# Reading a minibinder's interface with a phage tail terminator

The surface this binder covers is a stretch of β-strands on a phage tail terminator family protein from Clostridium. Its side chains mix greasy, polar and charged groups, and a helical minibinder of 64 residues lies across them.

Target: MVAYNDIRNAFKTIITENYNGIPIYDESIQQGFKAPAFFMQLIPINGERENKNSKSRLMMMDVQYFPKDNSTDDAFDVVDGLENLFRDSIDVNGRSLKLEYTQYQTEYDGTGIVLHFNIFINYFELIREEPTGETASEVIVKGV

Starting binder: MSKEEILIEIAKQAAKKGFKPEQIQELTKAVKKEFPGISNKDLIEILAYILPVIFSFQRELRRQ

Folding the sequences together gives this model.
């Protein structure tokens, strides 16, 4: 079982390792921060039973970036970087979660440019415990 | 109305309200109201379709 906080921490770790020295805030934006900065918000969207043995969870990670000096060049460099980092999957506690779709957009928040990089995550969970000592070789089919 | 026409209307309403990504849950609720029981796969496809449309409408509205 992968917790939402584990997913958020995995994104935070990857971004920290690749954008060393840029602060990352996990909560709603507070006044008084200085660019460049990241903000992150993991938003659960939907949970759905796929069959009697599995369910899926859909969520969106909204990675916000406030570029240095309101630079569009800096913002686009970060888009390219985030697309490279979040191309296919993210490892969370040894489990590889598929990144289904990414998109970005820029907006003005009254003080400058904000990049939003949005990552959609859809993954399956087992509803029922597997018998002890058995493998998961029986197909619990993703996307039945 | 066709599925596409419904989705465009949802996108227009979201754009008029000044949609931001933080409001994805509200957008999702609007989609699910029109398409009850939608699967996560279909929901992702719909969101991928309408999000660029929303931002395009917002750019057009800001030019006016």
């Amino acid at each position: 079982m992968v917790a939402y906080n584990d997913i958020r921490n995995a994104f935070k770790t990857i971004i920290t390792e690749n954008y060393n020295g840029i602060p990352i805030y996990d909560e709603s934006i507070q006044q008084g921060f200085k660019a460049p900065a990241f903000f992150m918000q993991l938003i659960p969207i939907n949970g759905e039973r796929e069959n009697k043995n599995s369910k899926s969870r859909l969520m969106m990670m909204d990675v916000q970036y406030f570029p240095k000096d309101n630079s569009t060049d800096d913002a686009f460099d970060v888009v390219d970087g985030l697309e490279n980092l979040f191309r296919d999957s993210i490892d969370v506690n040894g489990r590889s979660l598929k990144l289904e779709y990414t998109q970005y957009q820029t907006e003005y928040d009254g003080t400058g440019i904000v990049l939003h990089f949005n990552i959609f995550i859809n993954y399956f969970e087992l509803i029922r415990e597997e018998p002890t000592g058995e493998t998961a070789s029986e197909v619990i089919v993703k996307g039945v | 109305m066709s599925k596409e026409e419904i989705l465009i209307e949802i996108a227009k309403q979201a754009a008029k309200k000044g949609f931001k990504p933080e409001q994805i849950q509200e957008l999702t609720k609007a989609v699910k109201k029109e398409f009850p029981g939608i699967s996560n796969k279909d929901l992702i496809e719909i969101l991928a379709y309408i999000l660029p449309v929303i931002f395009s409408f917002q750019r057009e509205l800001r030019r006016q």

Nothing here is measured: the structures are predicted, and every outcome is a model's judgement of the interface. Each step edits the binder and is compared with the running best, initially the starting design.

## Step 1: Q25R

Q25, in helix 2, rests on target I43 and hydrogen-bonds to the backbone of target P44. What does arginine do here?

Prediction: The modelled interaction stays about the same. R25 keeps both contacts and also leans on P44, while binder E22 loses its hydrogen bond to target Q64. Either long polar side chain seems to serve, and the starting design stays.

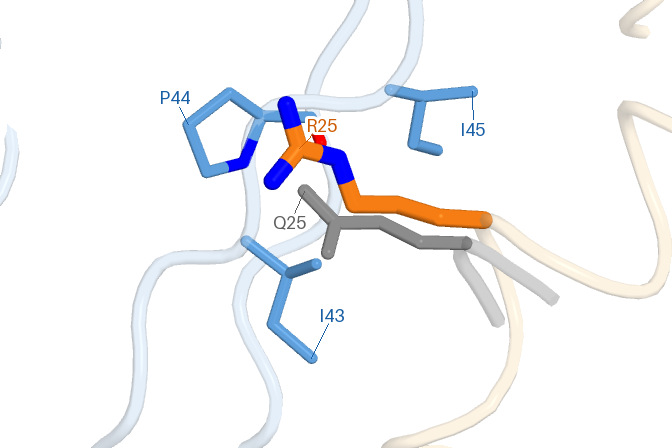
Q25R beside target I43, P44 and I45, with the old side chain gray, the new one orange and target residues blue. Only one of the repeated predictions is pictured each time, with dashes for its possible hydrogen bonds; the text counts only contacts that most of the models share.

## Step 2: I6V, I8E, L51I

I6 and I8, in helix 1, make no lasting target contact. L51, in helix 3, sits against target Q103 and F120. How does this trio fare?

Prediction: The modelled interaction gets weaker. I51 only grazes its neighbours, and V6 and E8 stay off the target. Looser packing could matter, as could a disturbed helix 1, but the edits cannot be separated.

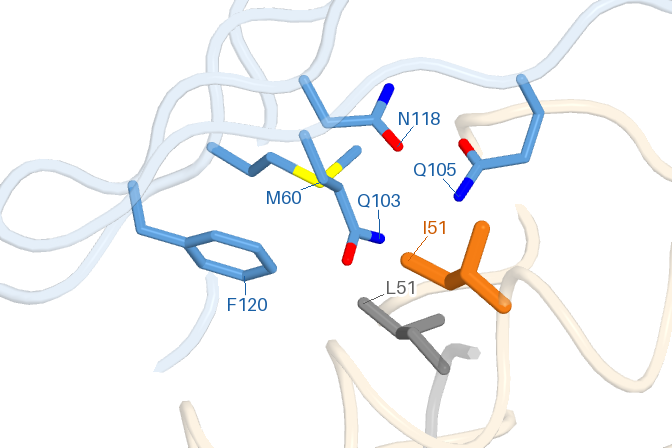
L51I among target M60, Q103, Q105, N118 and F120.

## Step 3: T28A, I38F, L51M

T28, in helix 2, meets target I45, and loop residue I38 brushes target N46 and E48. L51 again starts against target Q103 and F120. What follows from changing all three?

Prediction: A much weaker modelled interaction. All three new side chains touch only lightly, the binder moves, and its P21 leaves target H116 and N118. The move may explain the loss, though no single edit can be blamed.

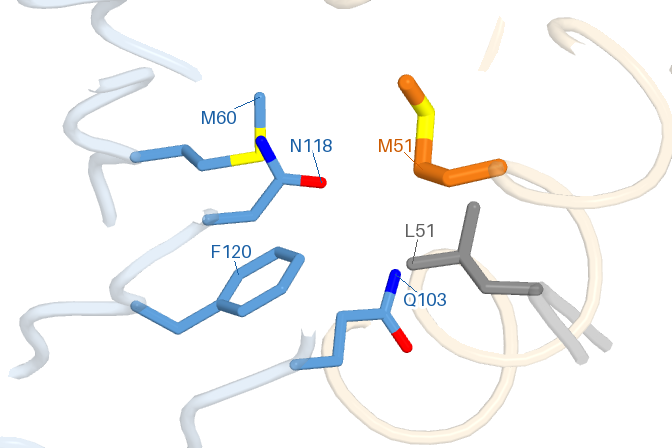
L51M with target M60, Q103, N118 and F120.

## Step 4: I38V

I38 only skims target N46 and E48. Does removing one carbon matter?

Prediction: The modelled interaction weakens. V38 has no lasting target contact, and the binder settles differently, again pulling P21 off target H116 and N118. Isoleucine may help the loop position the helices.

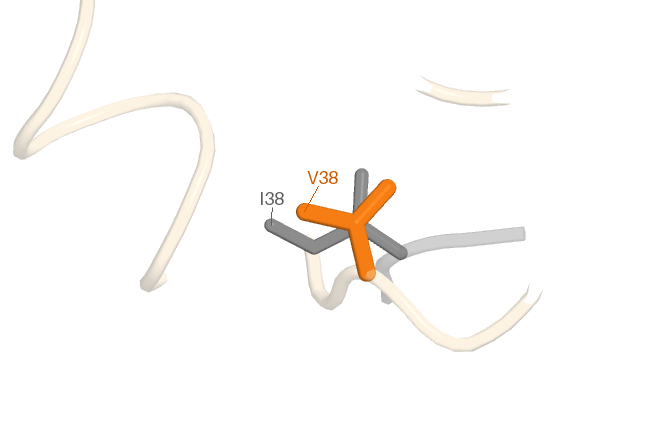
I38V, with no target residue close enough to draw.

## Step 5: N40W, K41T, L43W

In helix 3, N40 hydrogen-bonds to target N46 and S56, and through its backbone to target E48. K41 has no regular partner, and L43 lies on target L58. What do two tryptophans and a threonine bring?

Prediction: The modelled interaction becomes far weaker, and the binder cannot be placed reliably. Crowding and the loss of N40's side-chain bonds are plausible causes, but neither is isolated.

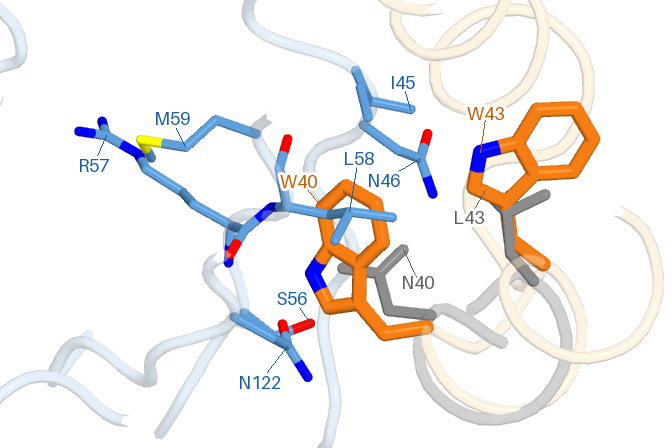
N40W and L43W, laid onto the earlier design's pose, near target I45, N46, S56, R57, L58, M59 and N122.

## Step 6: I24R

I24, in helix 2, nestles among target I43, I45, M60 and F120. How does arginine suit that spot?

Prediction: This edit leaves the modelled interaction much weaker, with no trustworthy binding arrangement. The likely reason is that a long, charged side chain is costly to bury among hydrophobic neighbours.

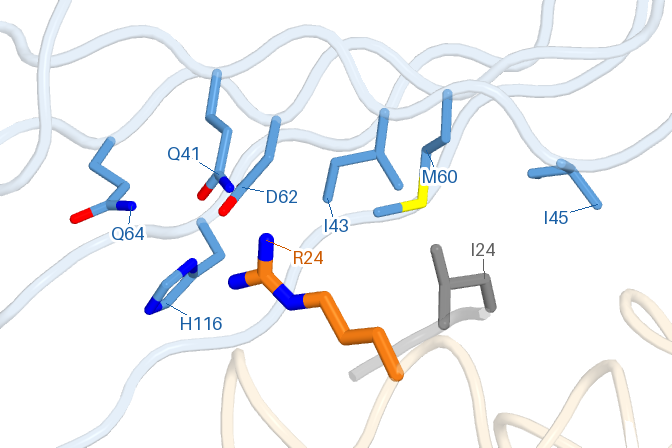
I24R, laid onto the earlier design's pose, near target Q41, I43, I45, M60, D62, Q64 and H116.

## Step 7: F55N

F55, in helix 3, lies against target Q105. What happens when an amide faces that amide?

Prediction: The modelled interaction weakens sharply. N55 still touches Q105, but binder P21 loses target N118, and binder I24 loses target F120. The broad ring probably supplies packing that steadies the wider interface, even though its partner is polar.

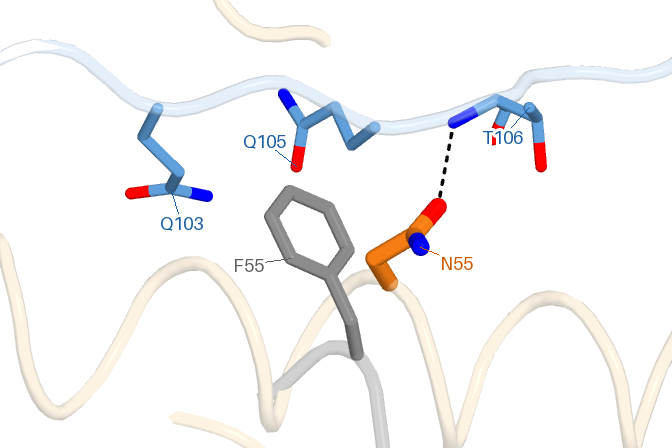
F55N beside target Q103, Q105 and T106.

## Step 8: I38K, K41Y, L43Y

I38 lightly touches target N46 and E48, K41 has no partner, and L43 covers target L58. Where do a lysine and two tyrosines lead?

Prediction: To a weaker modelled interaction. Y41 reaches target E100, but Y43 gives up L58 and merely brushes target N46, while K38 grazes target E48. Losing the leucine packing or the loop's isoleucine could be responsible. The starting design remains the running best.

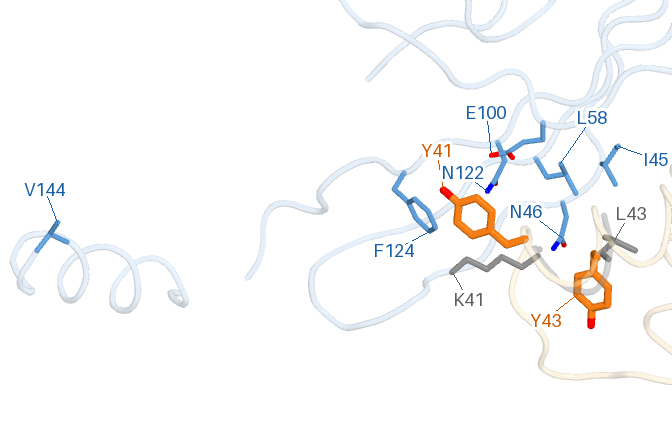
K41Y and L43Y near target I45, N46, L58, E100, N122, F124 and V144.

## Step 9: P21M, Q25R, R59S

P21, in helix 2, touches target H116 and N118. Q25 contacts target I43 and P44, while R59, in helix 3, has no lasting partner. What is their combined effect?

Prediction: The modelled interaction gets stronger, and all three edits enter the running best. M21 spreads over target I43, M60, D62 and H116, R25 rests on target P44, and S59 hydrogen-bonds to the backbone of target Y108. Binder E22 also no longer sits close to the like-charged D62.

Flexible methionine plausibly extends the hydrophobic contact. Since Q25R alone made little difference, the other edits are likelier contributors, but neither is tested alone.

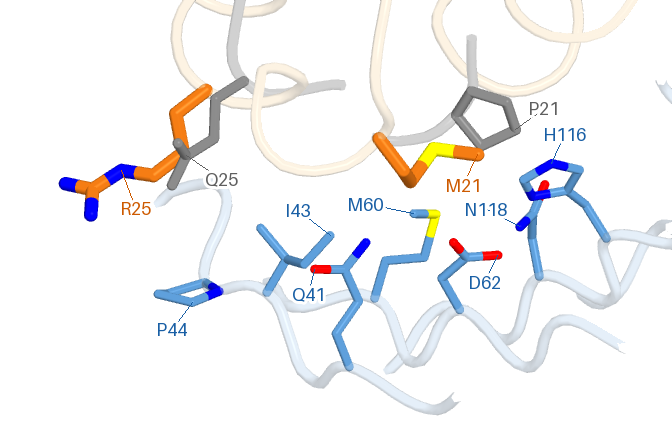
P21M and Q25R with target Q41, I43, P44, M60, D62, H116 and N118.

## Step 10: Q58R

Q58, in helix 3, just reaches target E107. What comes of placing a positive charge there?

Prediction: The modelled interaction gets weaker, although R58 forms a salt bridge with E107. The contacts do not explain this result. In general, an exposed charge pair competes with water and need not bring a net gain.

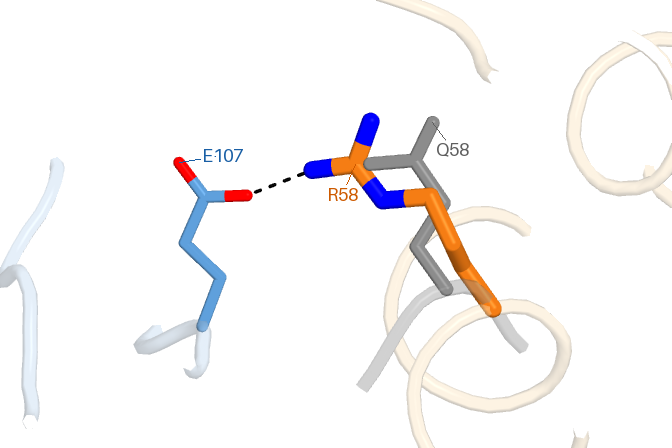
Q58R beside target E107.

## Step 11: L43K, P52L, R63A

These edits all fall in helix 3. L43 now contacts target N46 and L58, P52 skims target Q103 and Q105, and R63 rests on target Y108. How does the balance change?

Prediction: The modelled interaction holds roughly level, so the running best stands. K43 keeps L58 and forms a salt bridge with target E48, L52 settles against Q103, and A63 loses Y108. Gains and losses may cancel. Lysine's carbon chain can apparently stand in for leucine.

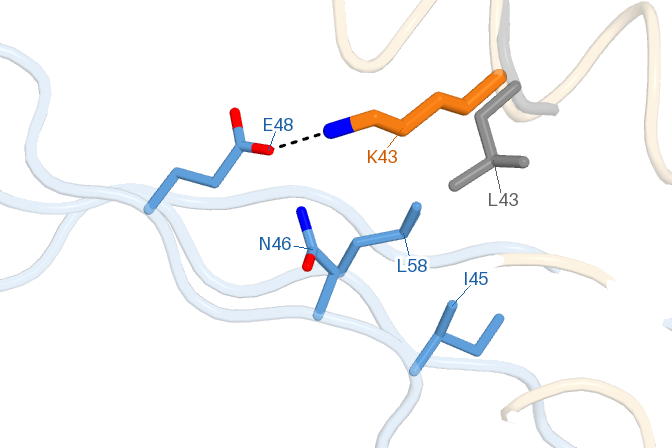
L43K with target I45, N46, E48 and L58.

## Step 12: E22K, L43I, Q58N

E22, in helix 2, grazes target Q41 and I43. L43 meets target N46 and L58, and Q58 brushes target E107. What does a charge reversal do alongside two modest swaps?

Prediction: Little changes in the modelled interaction, and nothing is carried forward. Each replacement keeps its predecessor's contacts. Position 22 seems too peripheral for charge to count much, and isoleucine covers L58 as leucine does.

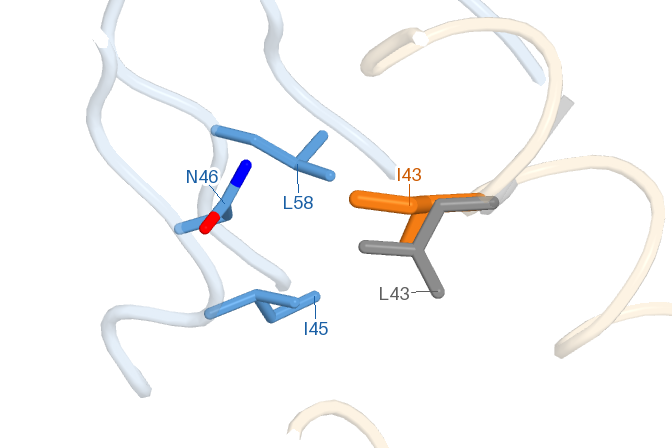
L43I beside target I45, N46 and L58.

## Step 13: E22S, I24L, T28A

Along helix 2, E22 skims target Q41 and I43, I24 contacts target I43, I45 and M60, and T28 touches I45. How does this face respond?

Prediction: The modelled interaction is about as strong as before, and the edits are not kept. S22 remains peripheral, L24 holds I45 and M60 but loses I43, and A28 only brushes I45. A new salt bridge from binder K32 to target E48 may compensate. T28A is thus tolerable here, which cautions against blaming it for step 3.

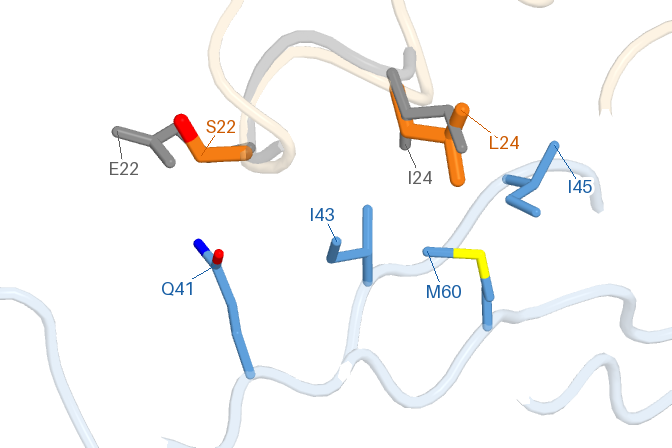
I24L and E22S near target Q41, I43, I45 and M60.

## Step 14: P52Q

P52 sits within helix 3, in faint contact with target Q103 and Q105. What does glutamine make of this position?

Prediction: The modelled interaction strengthens, and P52Q joins the running best. Q52 lies against Q103 and hydrogen-bonds both to it and to the backbone of target Y104. Elsewhere, binder I24 regains target F120, and binder K41 forms a salt bridge with target E100.

Removing proline may relax the helix, but leucine also removes it in step 11 without a net gain. That points to glutamine's hydrogen bonds, tentatively, since the leucine comes with other edits.

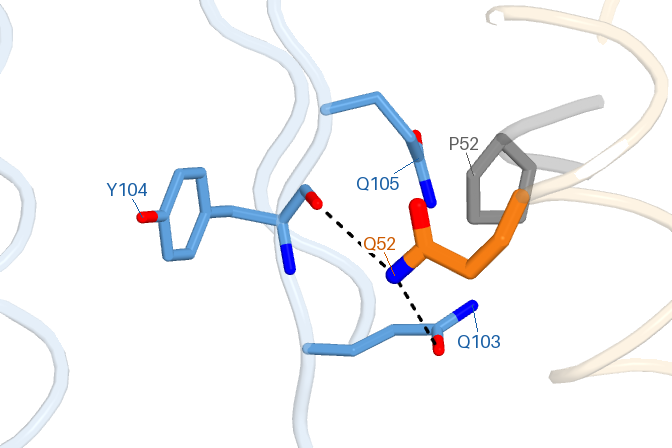
P52Q with target Q103, Y104 and Q105.

## Step 15: I24L

I24 again touches target I43, I45, M60 and F120. Taken alone, does the position of its branch matter?

Prediction: The modelled interaction is essentially unchanged, and I24 stays. L24 keeps only I45 and M60, which seems to be enough. Set beside I24R, this suggests that hydrophobic character matters more here than exact shape.

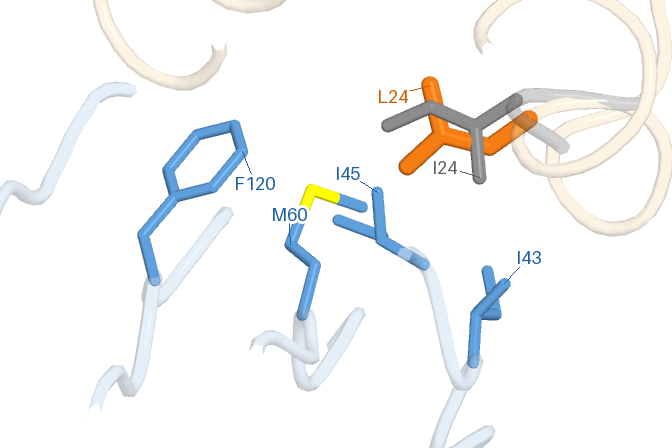
I24L among target I43, I45, M60 and F120.

## Step 16: E34H, E45H, L51I

E34, in helix 2, and E45, in helix 3, have no lasting target contacts. L51 now only skims target M60, Q103, Q105, N118 and F120. What do two histidines and an isoleucine add?

Prediction: There is no clear change in the modelled interaction, so the running best stands. H34 stays off the target, H45 meets target Y101, and I51 rests on Q105. These additions may be offset as binder K41 loses its salt bridge and binder R62 loses its hydrogen bond to the backbone of target Y108.

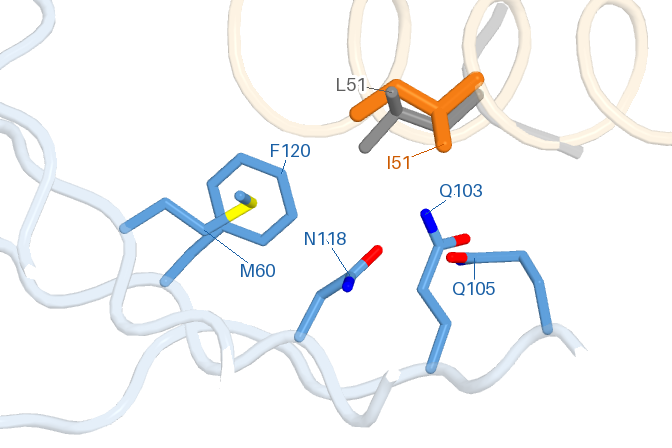
L51I near target M60, Q103, Q105, N118 and F120.

## Step 17: E22S, E45H, L51I

E22 grazes target Q41 and I43, E45 has no partner, and L51 lightly touches the area around target Q103 and F120. How do these edits work together?

Prediction: The modelled interaction stays level, and none is kept. S22 and I51 make the same faint contacts as their predecessors, and H45 finds no partner this time. Binder A48 gains target F120, while binder M21 loses target I43. Isoleucine seems acceptable at 51 in this design, so step 2 may reflect its helix 1 edits or its different background.

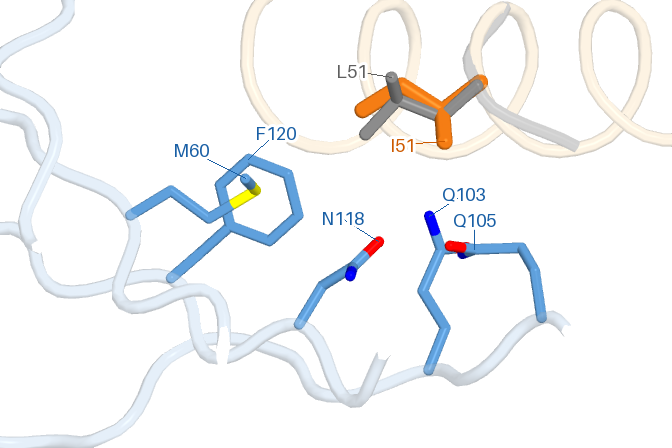
L51I beside target M60, Q103, Q105, N118 and F120.

## What this target wants

The overall best design comes from step 14 and carries P21M, Q25R, P52Q and R59S. Its modelled interaction is much stronger than the starting design's, and its interface is predicted with confidence.

Final binder: MSKEEILIEIAKQAAKKGFKMEQIRELTKAVKKEFPGISNKDLIEILAYILQVIFSFQSELRRQ

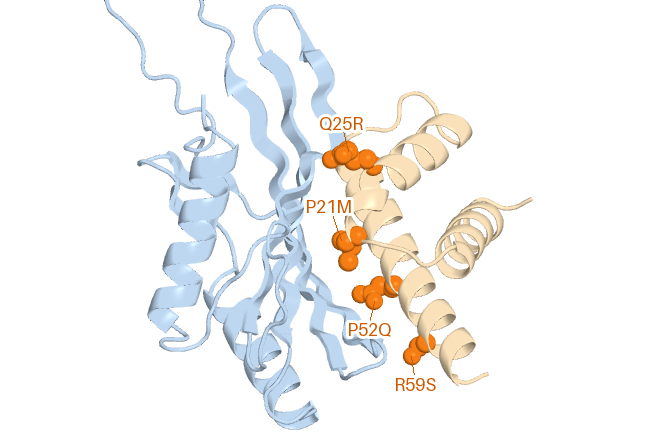
The final complex, with the target pale blue, the binder pale orange and the side chains that differ from the start as orange spheres.

The predictions favor hydrophobic cover over target I43, I45, M60 and F120. That means isoleucine or leucine at binder position 24, supported by L47 and probably by methionine at 21. Binder I44 and a non-aromatic side chain at 43 (leucine, isoleucine or lysine) continue the cover over target L58. Binder F55 supplies a broad ring against target Q105, E107 and H116.

Around that packing, the predictions favor well-placed hydrogen bonds. Glutamine at binder position 52 engages target Q103 and the Y104 backbone, and binder N40 bonds to target N46, S56 and N122. Isoleucine is the best-supported choice at loop position 38, while positions 22 and 25 tolerate the polar swaps tried.

The predictions argue against arginine at binder position 24, asparagine at 55 and, less certainly because the edits are grouped, bulky aromatics at 40 and 43. They also disfavor arginine at 58, where the modelled interaction weakens despite a new salt bridge.